# A nanobody against a DUF4829 domain-containing protein

Target, a DUF4829 domain-containing protein from Clostridiaceae: MFTGCTLTGLWYDGEISRKQADEWAEQYEAKEALVLLSNFDVDASGGDGSLNPNSTYTDWNWILVRNSDSEAWTLKTWGY

Starting binder, a nanobody of 112 residues: EVQLVESGGGLVQAGGSLRLSCVASGITVRTAVMAWYRQPPGNERDWVATIFGDYIIYADSVKGRFTVSRDNAKNTLYLQMNSLEPEDTATYYCWDTRRNIWGQGTLVTVSS

Computed backbone of the complex, before any changes:
Amino acid sequence: MFTGCTLTGLWYDGEISRKQADEWAEQYEAKEALVLLSNFDVDASGGDGSLNPNSTYTDWNWILVRNSDSEAWTLKTWGY
Amino acid sequence: EVQLVESGGGLVQAGGSLRLSCVASGITVRTAVMAWYRQPPGNERDWVATIFGDYIIYADSVKGRFTVSRDNAKNTLYLQMNSLEPEDTATYYCWDTRRNIWGQGTLVTVSS
């Protein structure tokens, strides 16, 4: 999906993440979820055709989950 | 108390290499969402890379030249910088994204 994309930021916003985290954790049957946000620019290719060419996407979500505080985060999905 | 301490900065000629370290205390780097940022003189902080779990995501400007890694036993995050250019001159910071904690930074100067 990110082929032909220039990622310009990837960050955490606690208000946004906490609003969604319980629902995502339930969906993936995980103890905890975390949402990261990203901005990226898309070239003329449209990211293998799934994205709008020559556009900028903002606040694109990355959904991370884990099953304990001692585990590393796993990326499950991304999008809006 | 959470602390992040960067080191390894210095003066290097263009084309050279440096390895930066970020020693963490009060958090565990293996389970954190960590990032490297840099602030060129007189400019805003720019995102360099983010690491969580087995995922490392780089800004396009450094992809192929910079490598992020961790030593979990030493609770340390690294940034290996190769093929350095004068445009890489900046103060480099490590960042704990969830806790919004920054290190004090380490200065890298790349001369031609």

The site lay across target strands rich in hydrophobic residues (L7, L10, W11, L34, L36, W62, L64 and L75), with Y12 and a loop from D69 to W73 alongside. All three binder CDRs met it, as did the binder's framework residues W47 and D60. Numbering is sequential along each chain and follows no antibody scheme.

All structures were computed, and so was every verdict that a mutation strengthened, weakened or maintained binding. Each step mutated the parent, meaning the best design so far, and was compared with it.

## The hydrophobic strands and their borders

Step 1 combined V33F in CDR1 with T50G in CDR2, and the variant was expected to be a far weaker binder. In the parent, V33 rested against the target's L36 and W73, and T50 against its L10. The variant could not be placed reliably. A ring may have crowded one spot while glycine emptied the other, but the effects could not be separated.

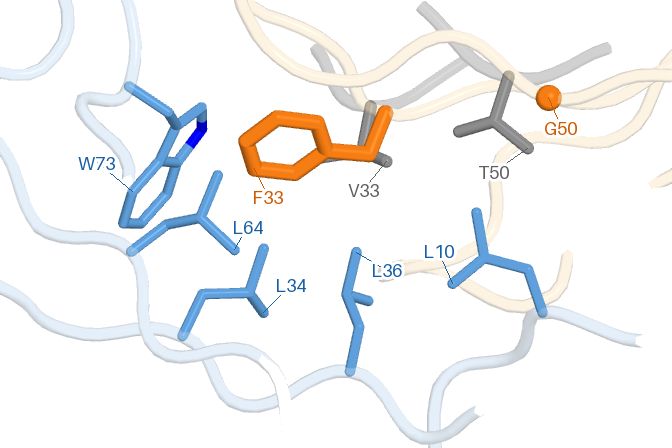
V33F and T50G near target L10, L36 and W73, with old side chains in gray, new ones in orange and target residues in blue. Each close-up shows one of several predicted models, with close polar atoms joined by dashes; the text goes by what most predictions agree on, which may be fewer bonds.

In step 2, Y55A in CDR2 gave what was expected to be a weaker binder. The tyrosine had lain against the target's T74 and L75, whereas alanine made no lasting contact. A methyl group was presumably too short to cover that edge of the strand.

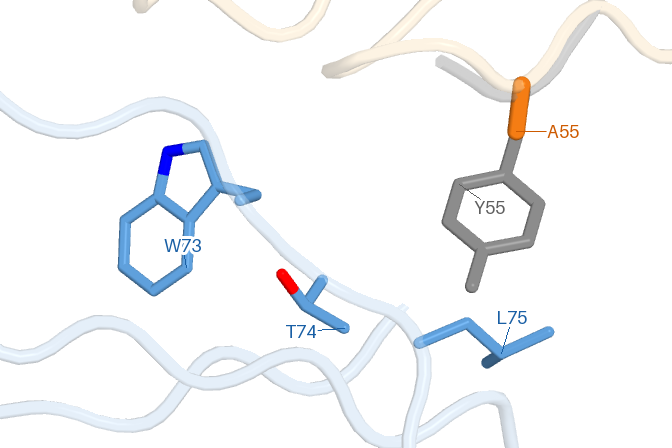
Y55A beside target W73, T74 and L75.

Step 3 made G53K in CDR2, and a much weaker binder was predicted. The glycine had only grazed the target's A72 and W73, yet with lysine no dependable complex emerged. Glycine may have been needed for a close approach or for the shape of the binder's loop.

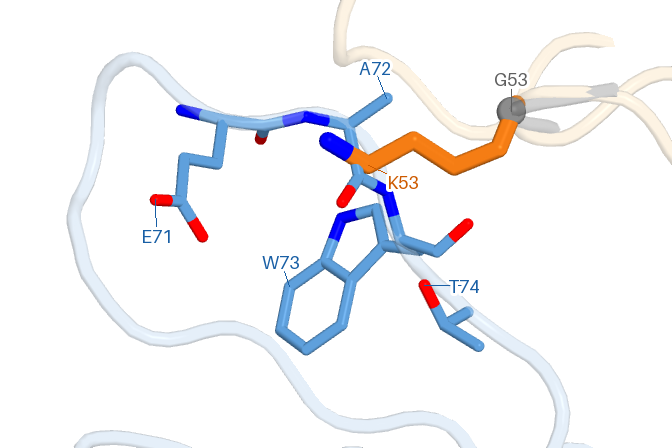
G53K, laid onto the parent's pose, near target A72 and W73.

Step 4 paired Y55L with R98L in CDR3, for a variant expected to bind far more weakly. Y55 had covered the target's T74 and L75, while R98 touched its Y12 and L34, formed a salt bridge with its E32 and sat near its positively charged R66. The variant's position was too uncertain to reveal which replacement mattered.

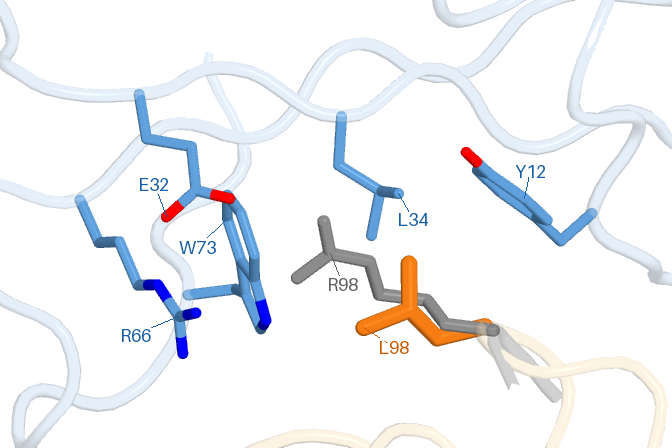
R98L among target Y12, E32, L34 and R66.

V33Y and T97I, in step 5, were likewise expected to make a much weaker binder. V33 had met the target's L36 and W73, and T97 in CDR3 had just brushed its Y12. No trustworthy arrangement was found. Both aromatics at position 33 had now fared badly, suggesting limited room, although each came with a second mutation.

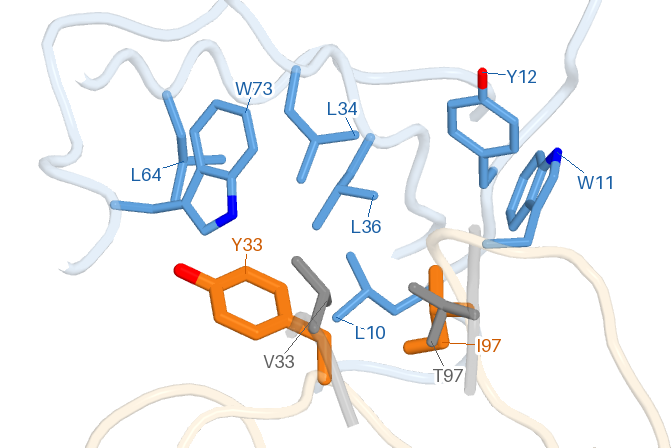
V33Y and T97I near target Y12, L36 and W73.

Step 6 introduced R30H in CDR1 and F52R in CDR2, and predicted binding fell steeply. R30 had hydrogen-bonded to the backbone of the target's S70, and F52 had nestled among its L36, L64 and L75. The variant had no well-defined placement. Burying a charge among leucines is costly, making F52R the likelier cause, though it was not tested alone.

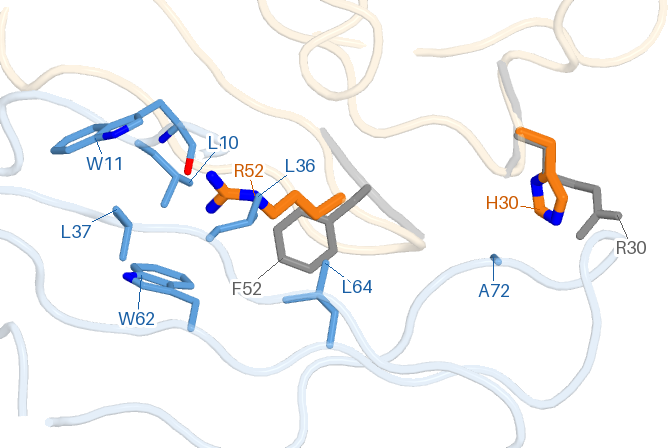
F52R and R30H, laid onto the parent's pose, with target L36, L64 and A72.

With V33L in step 7, the binder was expected to be about as strong as its parent. Leucine kept the contact with the target's L36 and traded W73 for L34, while the binder's T97 settled against target Y12. This looked like an even exchange of hydrophobic contacts, and the starting design remained the parent.

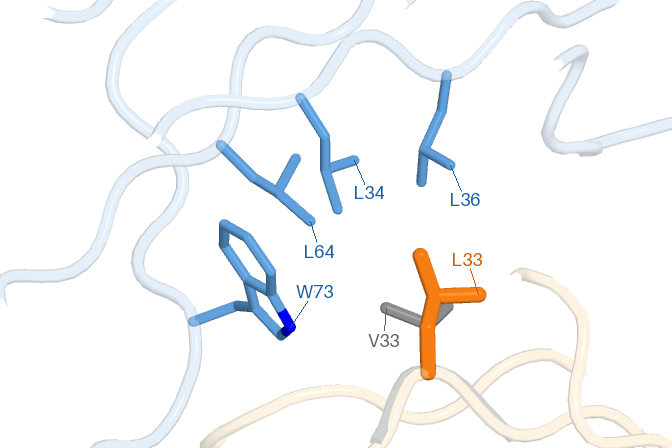
V33L facing target L34, L36, L64 and W73.

## CDR3 and the flanks of the site

Step 8 made R98V, which was expected to yield a stronger binder. Valine kept the contacts with the target's Y12 and L34, giving up the salt bridge to E32 but also removing the positive charge near R66. Elsewhere, binder T97 gained target W11, while binder V33 and W47 lost target L36 and L10, respectively. Relief of repulsion in a partly hydrophobic spot plausibly outweighed the lost ion pair. This variant became the parent.

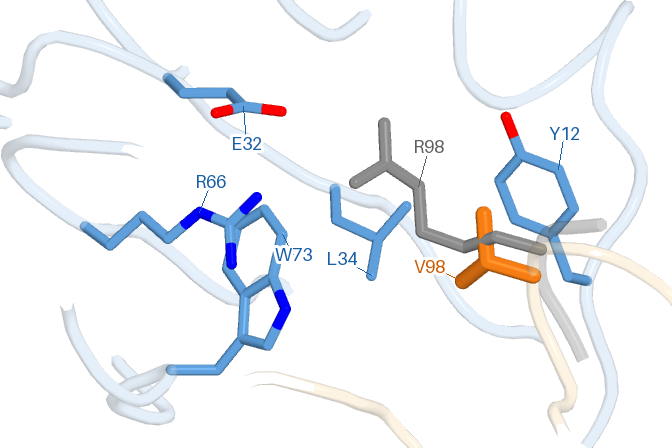
R98V among target Y12, E32, L34 and R66.

In step 9, A59V in CDR2 left the expected binding essentially unchanged. Alanine had made no consistent contact, and valine only skimmed the target's L7. The binder's W47 regained target L10 and its T97 reached target Y12, without evident benefit. The mutation was not kept at this point.

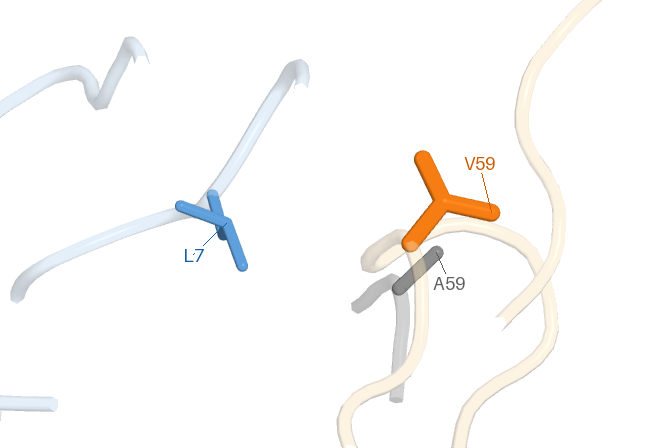
A59V next to target L7.

A far weaker binder was expected from step 10, A32Y in CDR1. Alanine had lightly touched the target's W73, but tyrosine found no stable partner and the binder shifted. The binder's R30 and T31 lost their hydrogen bonds to target S70 and R66, and T31 also lost its side-chain contact with S70. Gains by binder V33 (target Y12 and L36) and W47 (target L10) did not compensate. The large ring probably disturbed how CDR1 sat against the target.

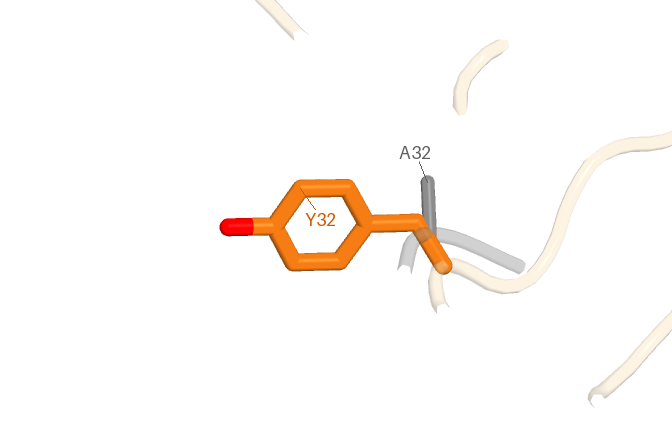
A32Y, with the parent laid onto the new pose and no target residue close enough to be drawn.

## CDR2 and its surroundings

Step 11 joined I57Y to A59V, both in CDR2, and the result was expected to be a stronger binder. In this parent I57 touched only the target's W62, whereas tyrosine spanned L7, L10 and W62. V59 again skimmed target L7. The binder's T50 gained a hydrogen bond to the backbone of target L10, its V33 and W47 recovered their lost contacts, and its T97 left target W11. Since A59V alone had been neutral on the same parent, the broad tyrosine ring was the likely source of the gain. Both mutations were carried forward.

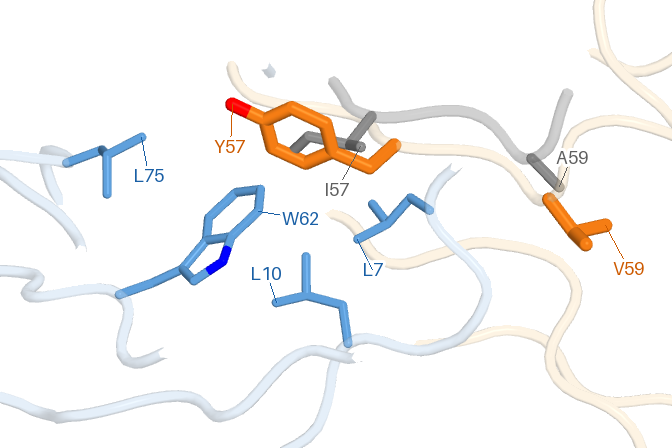
I57Y and A59V near target L7, L10 and W62.

Step 12, T50K, produced what was expected to be a much weaker binder. Threonine had both touched the target's L10 and hydrogen-bonded to its backbone. With lysine, the complex could not be modelled with any certainty. A long, charged side chain probably could not be accommodated so near the target strand.

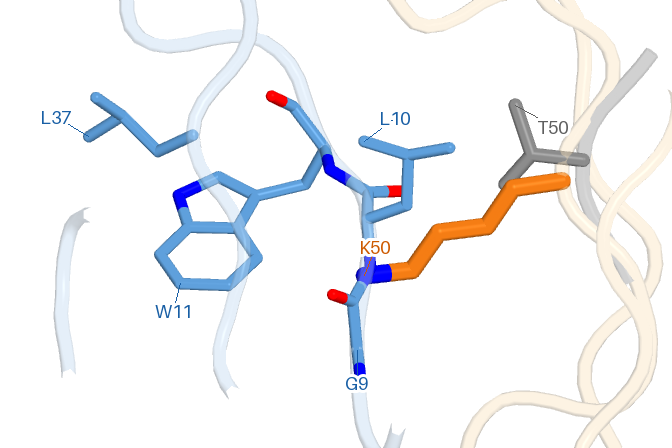
T50K, laid onto the parent's pose, beside target G9, L10 and W11.

R30Y and Y58P came together in step 13, with expected binding similar to the parent's. Position 30 exchanged its hydrogen bond to the target's S70 for contact with A72, and position 58 in CDR2 lost a faint touch on target L7. The binder's F52 moved from target L75 to W73. The S70 bond thus appeared replaceable, but neither mutation was kept.

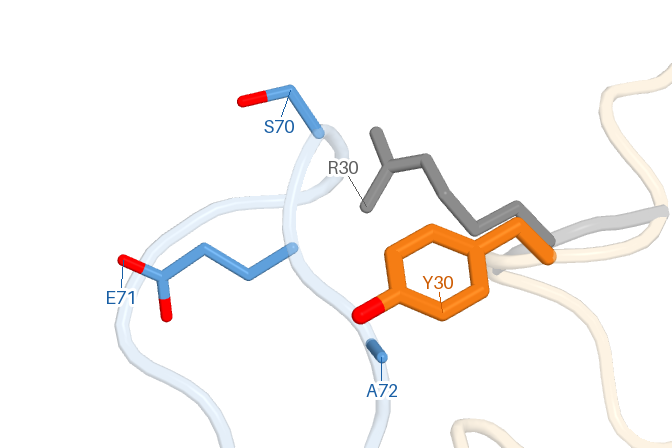
R30Y beside target S70, E71 and A72.

Step 14 tried V59I with T97L, and the binder was expected to be neither stronger nor weaker. Isoleucine was as marginal at the target's L7 as valine had been, while L97 made fuller contact with target Y12 and added W11. The binder's T50 lost its hydrogen bond, and its F52 swapped target L75 for W62. Gains and losses may have cancelled, and the parent stood.

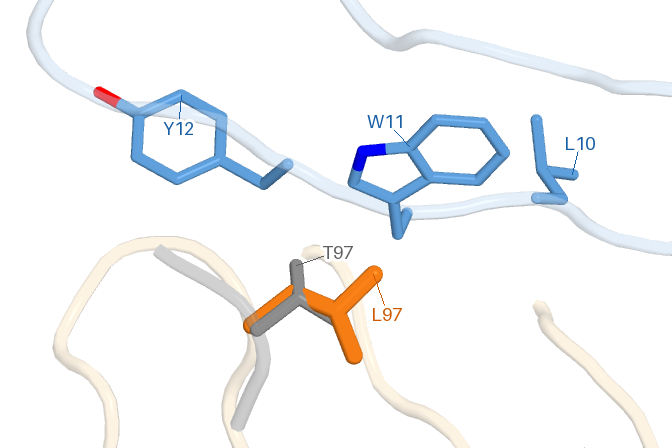
T97L near target L10, W11 and Y12.

On its own in step 15, Y58P made no appreciable difference to predicted binding and was set aside. Only the glancing contact with the target's L7 disappeared. Position 58 therefore seemed to contribute little, and R30Y was probably close to neutral in step 13 as well.

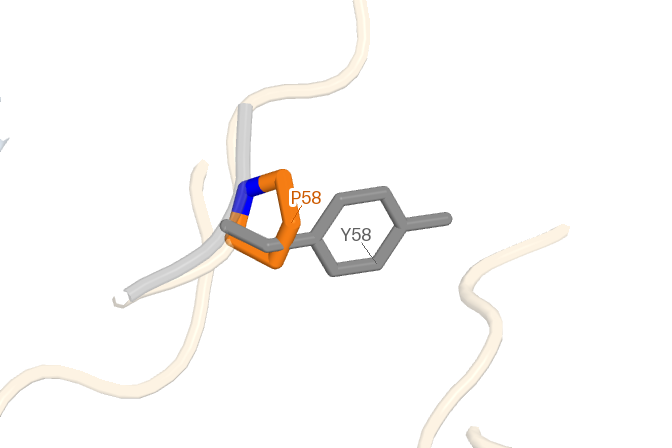
Y58P, with no target residue close enough to be drawn.

Step 16 replaced two CDR2 tyrosines through Y55F and Y57L, and a weaker binder was expected. In this parent, Y55 touched the target's T74 and L75 and hydrogen-bonded to the L75 backbone. Phenylalanine, lacking the hydroxyl, kept only the nonpolar contact with L75. L57 still reached target L7, L10 and W62, though with a smaller side chain. The binder's T50 lost its hydrogen bond, and its T97 gained target Y12. The missing hydroxyl at 55 offered one explanation, but either mutation could have contributed.

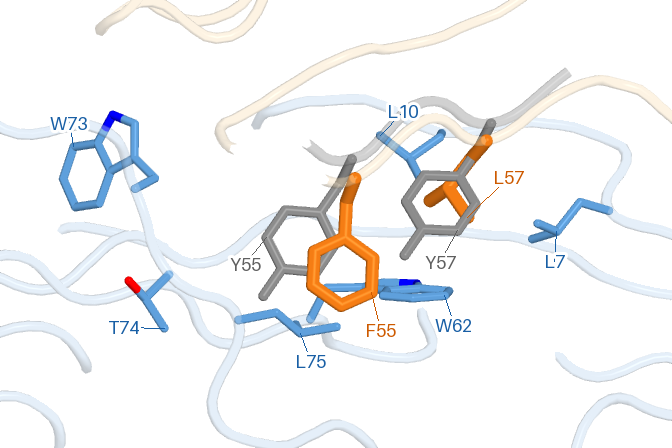
Y57L and Y55F with target L7, L10, W62, T74 and L75.

## CDR1 and CDR3 around the target's W73

In step 17, R30Y with T31I was expected to bind about as well as the parent. Y30 again traded the hydrogen bond to the target's S70 for contact with A72. I31 preserved threonine's backbone hydrogen bonds to target R66 and W73 and its contacts with S70 and E71, adding A72. The binder's F52 lost target L75. Bonds made through the main chain can survive a change of side chain, which may explain the tolerance at 31. The parent was retained.

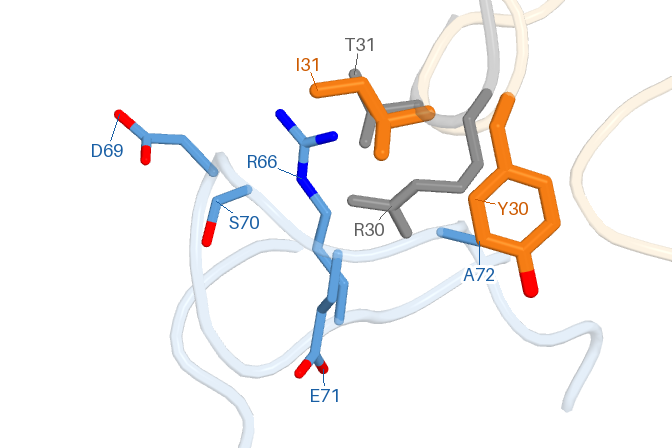
T31I and R30Y along target R66, S70, E71 and A72.

Step 18 combined V33I with W95V in CDR3, giving a variant expected to be a stronger binder. Isoleucine kept valine's contacts with the target's L36 and W73 and extended to L34 and L64. W95 had by now only grazed target W11, and V95 made no persistent contact. The binder's F52 exchanged target L36 for W73, and its T50 lost the hydrogen bond. Better filling of the hydrophobic patch by I33 was a plausible cause, but removing the bulky tryptophan may also have helped. Both mutations entered the new parent.

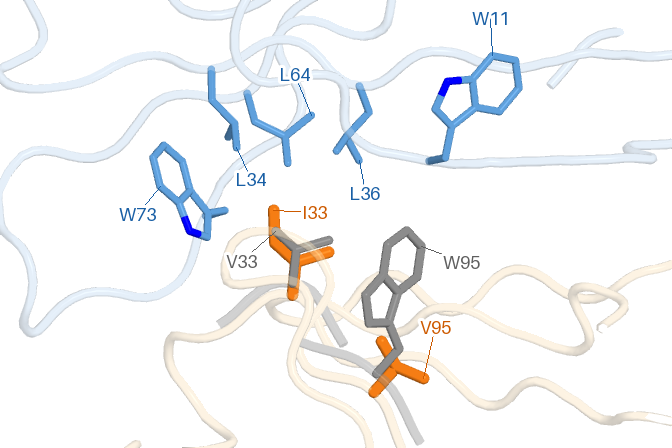
V33I and W95V with target W11, L34, L36, L64 and W73.

For T31S with V98L, in step 19, the expectation was an equally strong binder. Serine retained the backbone hydrogen bonds to the target's R66 and W73, added one to the D69 backbone, and still touched S70 but not E71. Leucine reached target L34 and W73 as well as Y12, which had been valine's sole partner in this parent. The contacts did not explain why these additions brought no gain, and neither mutation was kept.

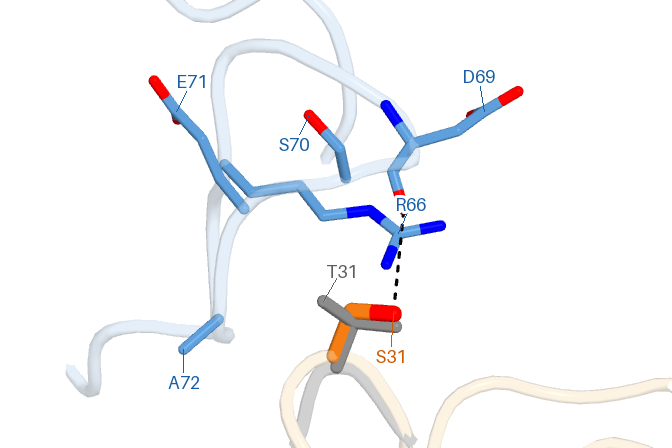
T31S beside target R66, D69, S70 and E71.

## The interface as a whole

The best design came from step 18 and carried V33I, I57Y, A59V, W95V and R98V. Its interface was modelled with confidence, and it was expected to be a far stronger binder than the starting nanobody.

Final sequence: EVQLVESGGGLVQAGGSLRLSCVASGITVRTAIMAWYRQPPGNERDWVATIFGDYIYYVDSVKGRFTVSRDNAKNTLYLQMNSLEPEDTATYYCVDTVRNIWGQGTLVTVSS

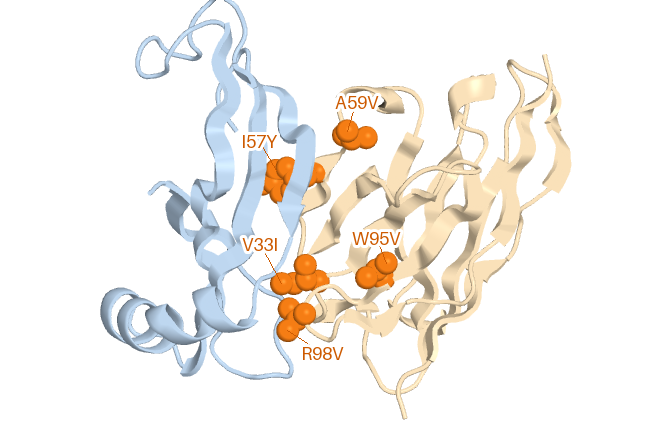
The final complex, with the target in pale blue, the binder in pale orange and the side chains that differ from the start as orange spheres.

The predictions favored a hydrophobic center with closely matched side chains. Binder I33 covered the target's L34, L36, L64 and W73, next to binder F52 on target L64, W73 and L75. Binder Y57 spanned target L7, L10 and W62, while the framework's W47 and D60, never varied, lay along the target strand from T6 to L10.

At the edges, the predictions favored tyrosine at binder position 55, with its ring against target T74 and L75 and a hydrogen bond to the L75 backbone. At 98 they preferred an uncharged aliphatic residue against target Y12 to an arginine near target R66. Position 31 held target R66 and W73 through its backbone and accepted threonine, serine or isoleucine. Positions 30, 58, 59 and 97 also tolerated some change.

The clearest things to avoid were lysine in place of the binder's small T50 or G53, tyrosine at 32 and alanine at 55. Aromatics at 33 and arginine at 52 also appeared only in variants predicted to bind far more weakly, though always alongside another mutation.